Engineer: The target is a bacterial protein, the chemotaxis response regulator protein-glutamate methylesterase of group 2 operon.

Target sequence: MADPIKVVLIEDSAVALEIMKRLLDSAPEVEVVGTAQDGEQGLAVIAQTQPDVICTDLQMPKMDGLAFTKKVMSDFPRPILVVSNAVHPGNDVDNIFNLMSAGALDFFPKPTSGSATDYEKLKTALITKIKVLADKAK

Starting minibinder, 89 residues: SNFTKLDKLTEEEQRKERIEFMIELVREKAKKLKNEKEYHEVFAEAFKIMARRGLSKKDKEIVIKEAKKDLTPEQVRVLKEEYKIFLAQ

Structure prediction before any mutation:
Amino acid sequence: MADPIKVVLIEDSAVALEIMKRLLDSAPEVEVVGTAQDGEQGLAVIAQTQPDVICTDLQMPKMDGLAFTKKVMSDFPRPILVVSNAVHPGNDVDNIFNLMSAGALDFFPKPTSGSATDYEKLKTALITKIKVLADKAK
Amino acid sequence: SNFTKLDKLTEEEQRKERIEFMIELVREKAKKLKNEKEYHEVFAEAFKIMARRGLSKKDKEIVIKEAKKDLTPEQVRVLKEEYKIFLAQ
């Protein structure tokens, strides 16, 4: 059996964090190796756990998520999946474009409550995104 | 927060936000391009990014329609050419 993809989750909402963690824990292809509720805690957890992929929300009141993305790529370059329904490139357009082109950054819609059928489709799509990001980081 | 938070967006609102993101990305990237080679490289890659993000053919056509309003005639020509090439793959 292949080793699972190590994932760190960064999400400031305890409810959203629990939803994401439960979704990923149900999938044998991935392993949540750490969680954080803000960017500074996230950087520390990333350093400690050395994940394959980082899942983060950019819509946190205290953190500029695009600035967080740049910090990760500077200190501990790992692919990042941004779990958010609204992101604007702003003044970082070259960095965002280059990272997306290189397969080091991608976006995924934030999960919401739904039927079991919707949950399984969302889980499959999320796991597929994580696998693609992890493979491109080789 | 209600200011930038979209946690409860409908599926249609989420689709609209993905389209607006790509419109902004293409517009802002195009402002920095200096020659036809760069137009080709960047616009080809933009369509690949749109596909990876799950934008439908209709969604991509909306991005083209809106982004071209801020592009030079040369950039519009290349954007449309690269779209045709992308569709042929």

How does the binder sit?

Analyst: Its first two helices lie against the target. Binder F21, L25, V42 and I49 cover a largely hydrophobic patch that includes target P89, F97 and M100, while binder K29 and K32 form salt bridges with target D94. All structures and outcomes here are computed by comparing predicted interfaces, not measured.

Engineer: The first candidate has K8→L and R27→K in binder helix 1 and K60→M in helix 3, none at a position in steady contact. Good idea or bad for binding?

Analyst: Good: predicted affinity rises, and this becomes the working design. The new side chains make no steady contact either, but the pose shifts, bringing binder F21 against target I96. The contacts don't reveal which change matters.

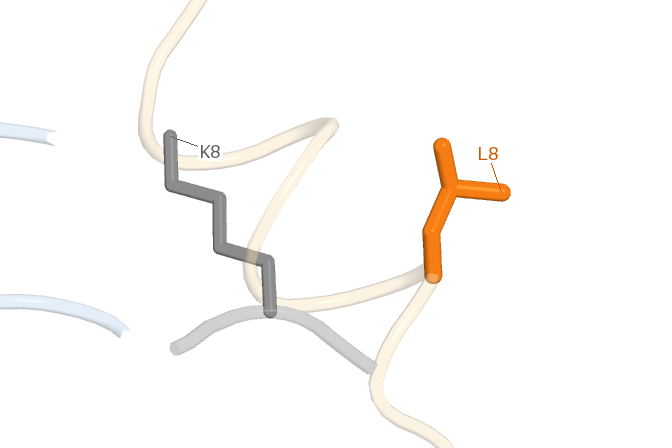
K8→L, with no target residue near enough to draw; close-ups show old side chains in gray, new ones in orange and target residues in blue. The close-ups each come from a single predicted structure, whose polar contacts are dashed; only those that persist from model to model count as bonds in the text.

Engineer: E11 in helix 1 has no steady partner. How does E11→M alter recognition?

Analyst: Predicted recognition improves, so the change stays. M11 packs against target V132, which probably suits methionine better than a charged glutamate. Binder F3 also settles against target K131 and D135, and binder D7 pairs with that lysine.

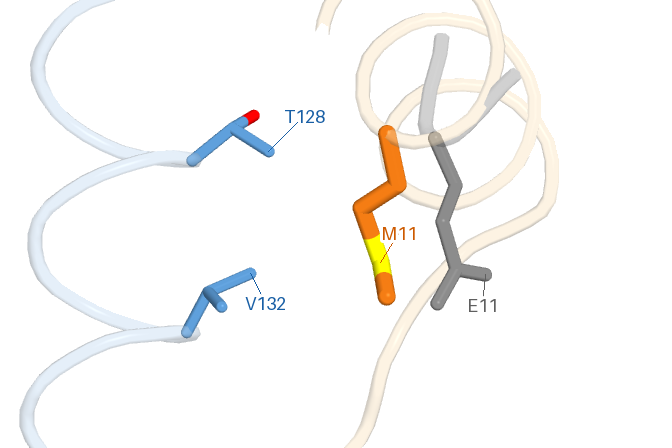
E11→M beside target T128 and V132.

Engineer: Do L6→A, L25→A and R52→G reduce affinity? L6 touches target T124, L25 covers target P89 and F97, and R52 hydrogen-bonds to the backbone of target M100 and to K136.

Analyst: Yes, predicted affinity falls. A6 loses contact, A25 only grazes the target, and G52 loses the M100 bond. Thinner cover over the hydrophobic patch may contribute, though the changes aren't separated.

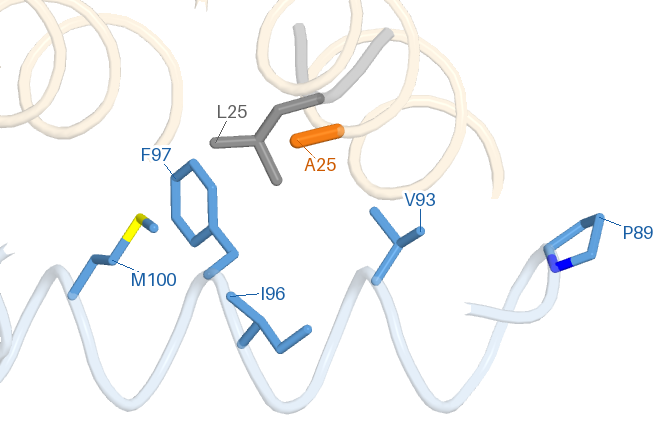
L25→A near target P89, V93 and F97.

Engineer: Does L6→A impair binding when joined by F47→M and K68→E? Those two, in helices 2 and 3, have no steady contacts.

Analyst: No, modelled binding is about the same, and the working design stands. None of the new residues holds a contact, so leucine's packing against target T124 looks dispensable.

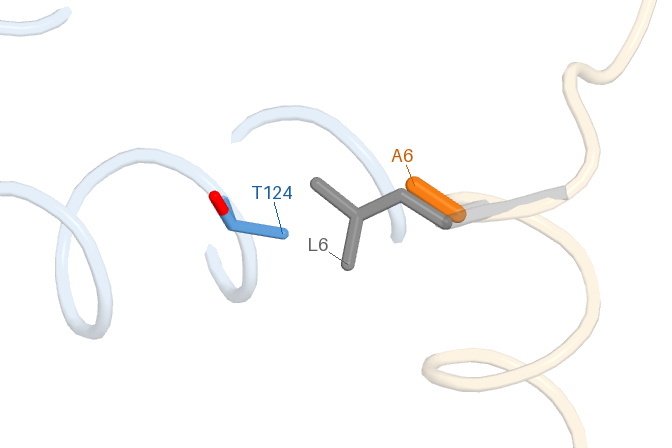
L6→A beside target T124.

Engineer: With L6→F, M11→Q and G54→N, would binding strengthen? L6 meets target T124, M11 meets target V132, and loop residue G54 brushes target K136.

Analyst: No, it is predicted to weaken. F6 and N54 scarcely reach the target, Q11 leaves V132, and binder F3 and D7 lose their contacts. That undoes what methionine brought, making position 11 the likely cause.

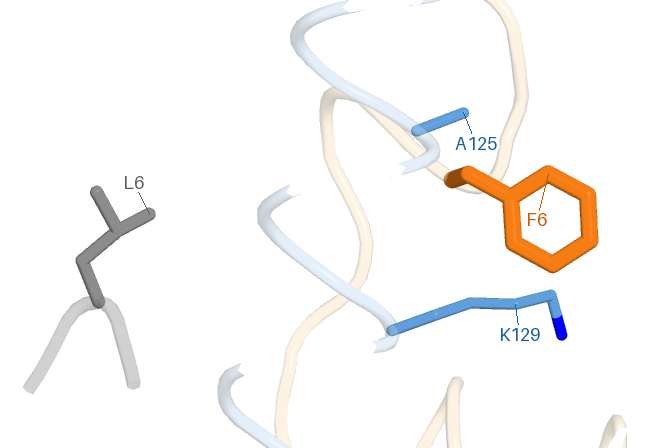
L6→F near target A125 and K129.

Engineer: Are L6→N, Q14→A and I49→T a good idea? Besides L6's contact, Q14 bonds to the backbone of target A125 and lies against T128 and K129. I49, in helix 2, covers target F97, M100 and S101.

Analyst: A bad one: predicted binding drops sharply, with no reliable pose to inspect. Alanine cannot make Q14's side-chain bond, and threonine is smaller and more polar than isoleucine; either could matter.

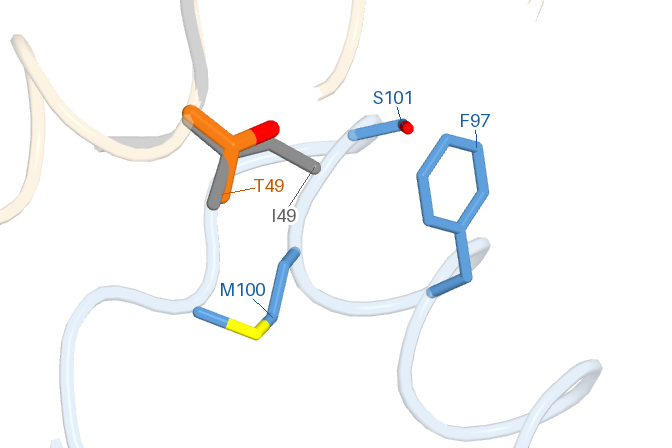
I49→T, overlaid on the earlier pose, by target F97, M100 and S101.

Engineer: What do T10→D, K29→L and K32→D do to recognition? T10 rests on target T124 and T128, and both lysines pair with target D94.

Analyst: It worsens greatly in the prediction. The pose shifts and D10 loses contact. L29 still packs against target V93 and F97, but both salt bridges vanish and D32 sits near target D94, probably repelling it.

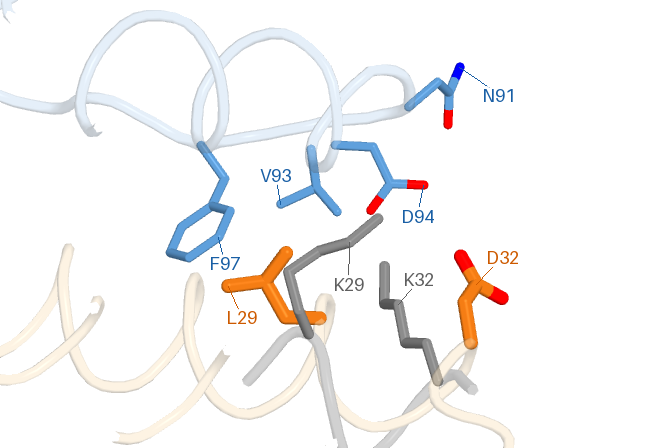
K29→L and K32→D around target V93, D94 and F97.

Engineer: Do F21→W, R52→F and R53→Q lower affinity? F21 sits among target P89, I96, M100 and F107. Both arginines bond to the target backbone, and R53 pairs with target D106.

Analyst: Yes, predicted affinity falls steeply. W21 keeps its packing and adds a bond to the backbone of target V87. F52 trades its hydrogen bonds for packing on target G103 and L105, and Q53 loses the salt bridge. Those polar losses or tryptophan's bulk could be responsible.

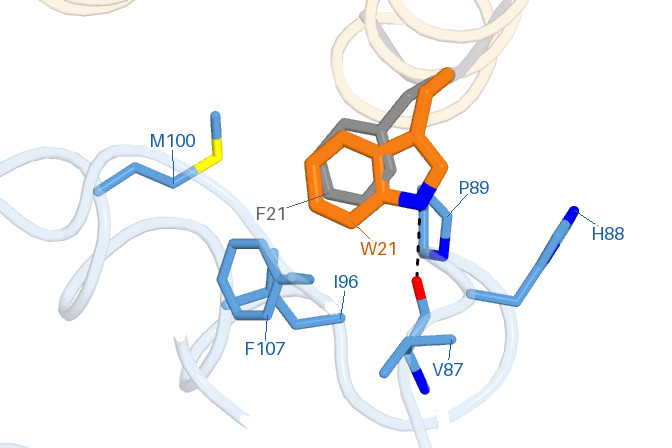
F21→W among target V87, P89, I96, M100 and F107.

Engineer: Does F47→M alone, at that noncontacting helix 2 position, impair binding?

Analyst: No, predicted binding is essentially intact. Methionine makes no steady contact either, and the working design keeps F47.

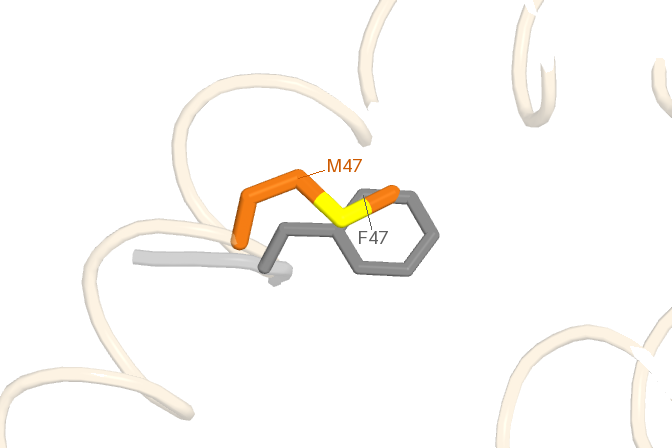
F47→M, with no target residue near enough to draw.

Engineer: Would L6→A, D7→Q and I23→T strengthen binding? L6 touches target T124, D7 forms a salt bridge with target K131, and I23 has no steady partner.

Analyst: Yes, modelled binding strengthens, and all three enter the working design. A6 only skims T124 and T23 makes no steady contact, while Q7 hydrogen-bonds to target E29 and K131. An amide can serve both an acid and a base, a plausible advantage, though no candidate isolates it.

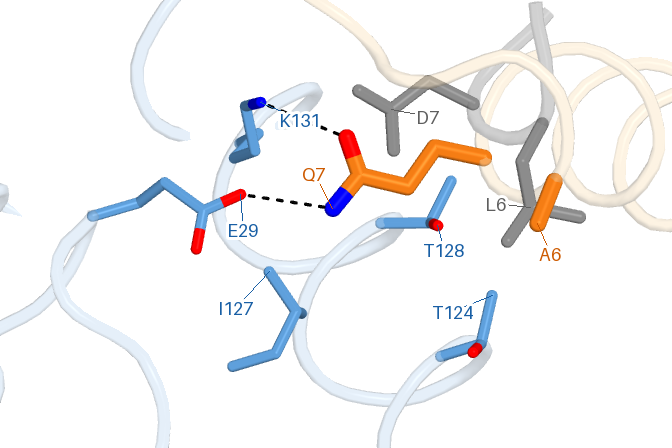
D7→Q and L6→A near target E29, T124 and K131.

Engineer: T10 now lies against target A125 and T128. Is T10→Y good or bad for binding?

Analyst: Bad: predicted binding drops. Y10 additionally reaches target K129, but binder Q14 loses its packing there and its bond to the A125 backbone, bonding to K129 instead. The ring seems to displace a useful neighbour.

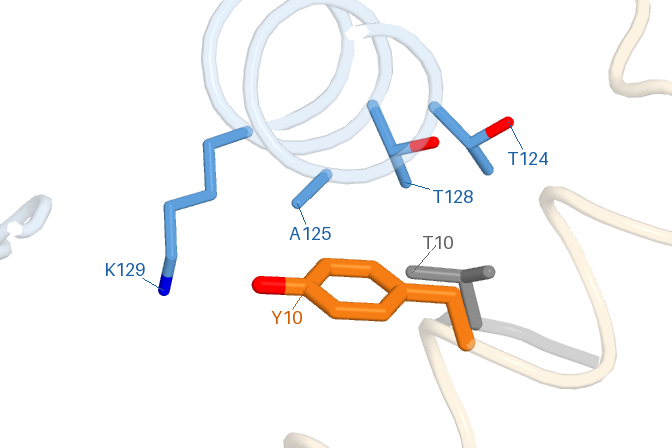
T10→Y beside target A125, T128 and K129.

Engineer: How does F21→Y affect recognition? F21 contacts target V87, P89, I96, M100 and F107.

Analyst: Predicted recognition is about unchanged, so F21 stays. Tyrosine bonds to the V87 backbone but loses F107, perhaps an even trade.

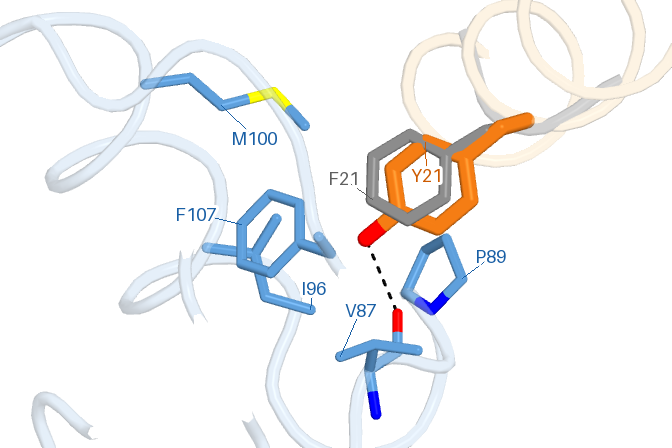
F21→Y among target V87, P89, I96, M100 and F107.

Engineer: Do K29→R, E45→Q and R53→F reduce affinity? K29 pairs with target D94, E45 hydrogen-bonds to target S101, and R53 binds target D106 and the L105 backbone.

Analyst: Yes, the prediction is weaker. R29 preserves its salt bridge, but Q45 loses the S101 bond and F53 offers only packing. The missing polar contacts in helix 2 are the likelier explanation.

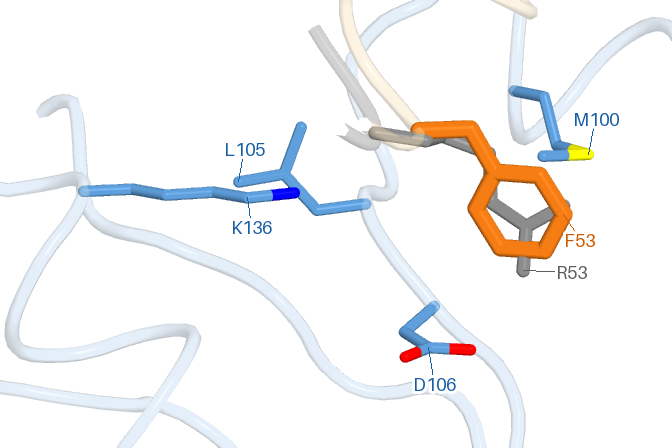
R53→F near target M100, L105 and D106.

Engineer: S1, at the binder's tip, hydrogen-bonds to target D135. Does S1→N impair binding?

Analyst: No, computed binding holds about level, and S1 is retained. Asparagine loses the bond and just brushes target K131, suggesting that this terminal contact adds little.

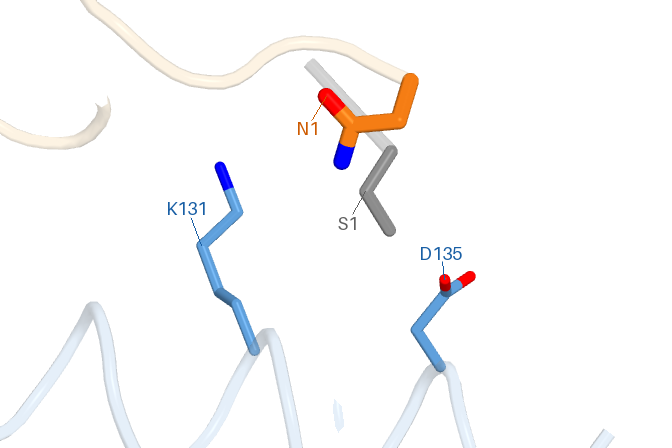
S1→N near target K131 and D135.

Engineer: Would T10→G, L25→M and E45→A tighten binding? T10 touches target A125 and T128, L25 covers target P89 and F97, and E45 meets target F97 and S101.

Analyst: No, it is expected to weaken. M25 additionally reaches target M100, but G10 loses contact and A45 keeps only F97. Those losses may outweigh the gain, and glycine can destabilise a helix.

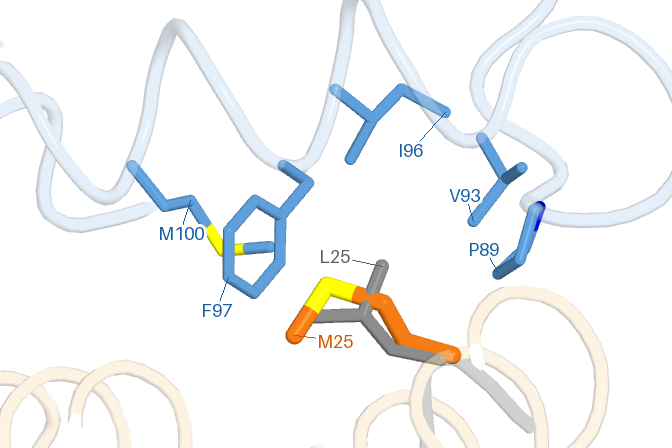
L25→M near target P89, F97 and M100.

Engineer: Good idea or bad: F3→V, V42→A and I49→K? F3 lies against target K131 and V132, while V42 and I49 both press on target F97.

Analyst: Bad: predicted binding falls heavily, and no dependable pose emerges. Two hydrophobic side chains shrink and a charge lands at the nonpolar patch. Both candidates replacing I49 lose a reliable pose, which implicates it, though neither changes it alone.

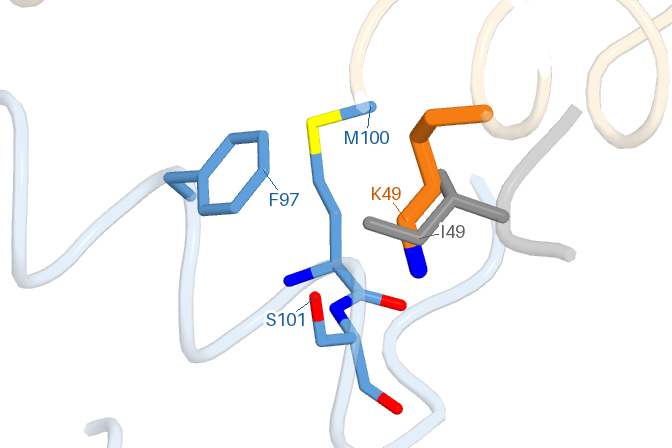
I49→K by target F97, M100 and S101.

Engineer: How do F3→K, F21→Y and R52→Q alter recognition? F3 meets target K131 and V132, F21 fills its hydrophobic pocket, and R52 now only grazes the target around M100 and K136.

Analyst: Predicted recognition is much worse. Y21 behaves as it does alone, where it is neutral, and Q52's contacts remain faint. K3 loses V132 and barely reaches target K131, a like charge, so position 3 is the main suspect.

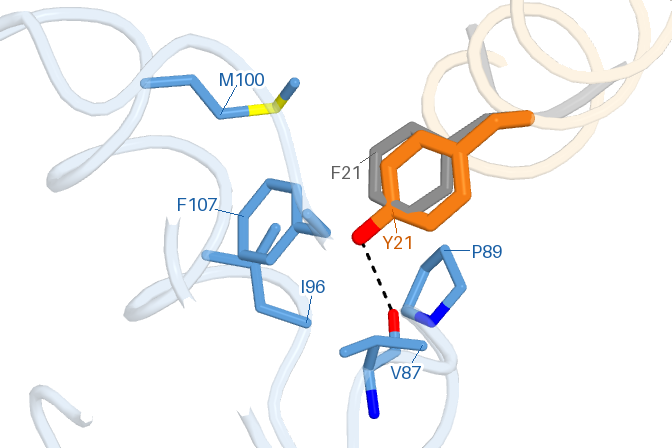
F21→Y with target V87, P89, I96, M100 and F107.

Engineer: Which design comes out best?

Analyst: The working design carrying L6→A, D7→Q, K8→L, E11→M, I23→T, R27→K and K60→M. Its interface is confidently modelled, and its predicted binding is far better than the start's.

Final sequence: SNFTKAQLLTMEEQRKERIEFMTELVKEKAKKLKNEKEYHEVFAEAFKIMARRGLSKKDMEIVIKEAKKDLTPEQVRVLKEEYKIFLAQ

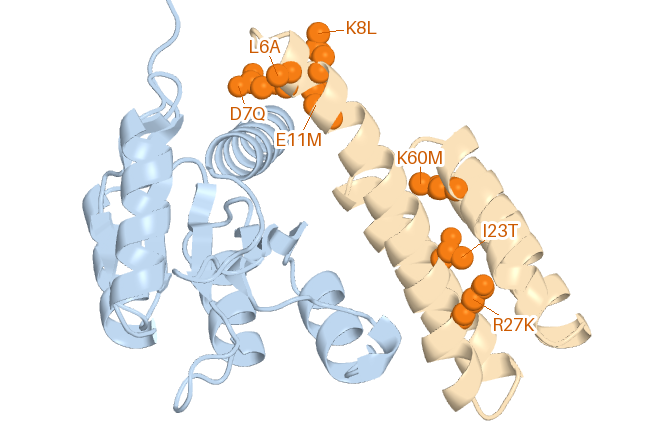
The final complex, with the target pale blue, the binder pale orange and side chains that differ from the start as orange spheres.

Engineer: What does this target want from a binder?

Analyst: The predictions favor hydrophobic cover over target P89, F97 and M100, supplied by binder L25, V42, I49 and phenylalanine or tyrosine at 21. Around that patch they favor positive charges at binder 29 and 32 facing target D94, binder R53 facing target D106, and binder E45 bonding to target S101.

Along the target helix bearing A125 to V132, they favor hydrophobic binder F3 and M11, compact T10, and hydrogen-bonding Q7 and Q14. Binder positions 1, 6 and 47 look more tolerant.

They disfavor a bulky ring at binder 10. With less certainty, because these changes come in groups, they also disfavor polar residues at 3, 11 or 49, an acid facing target D94, and replacing the arginines at 52 and 53.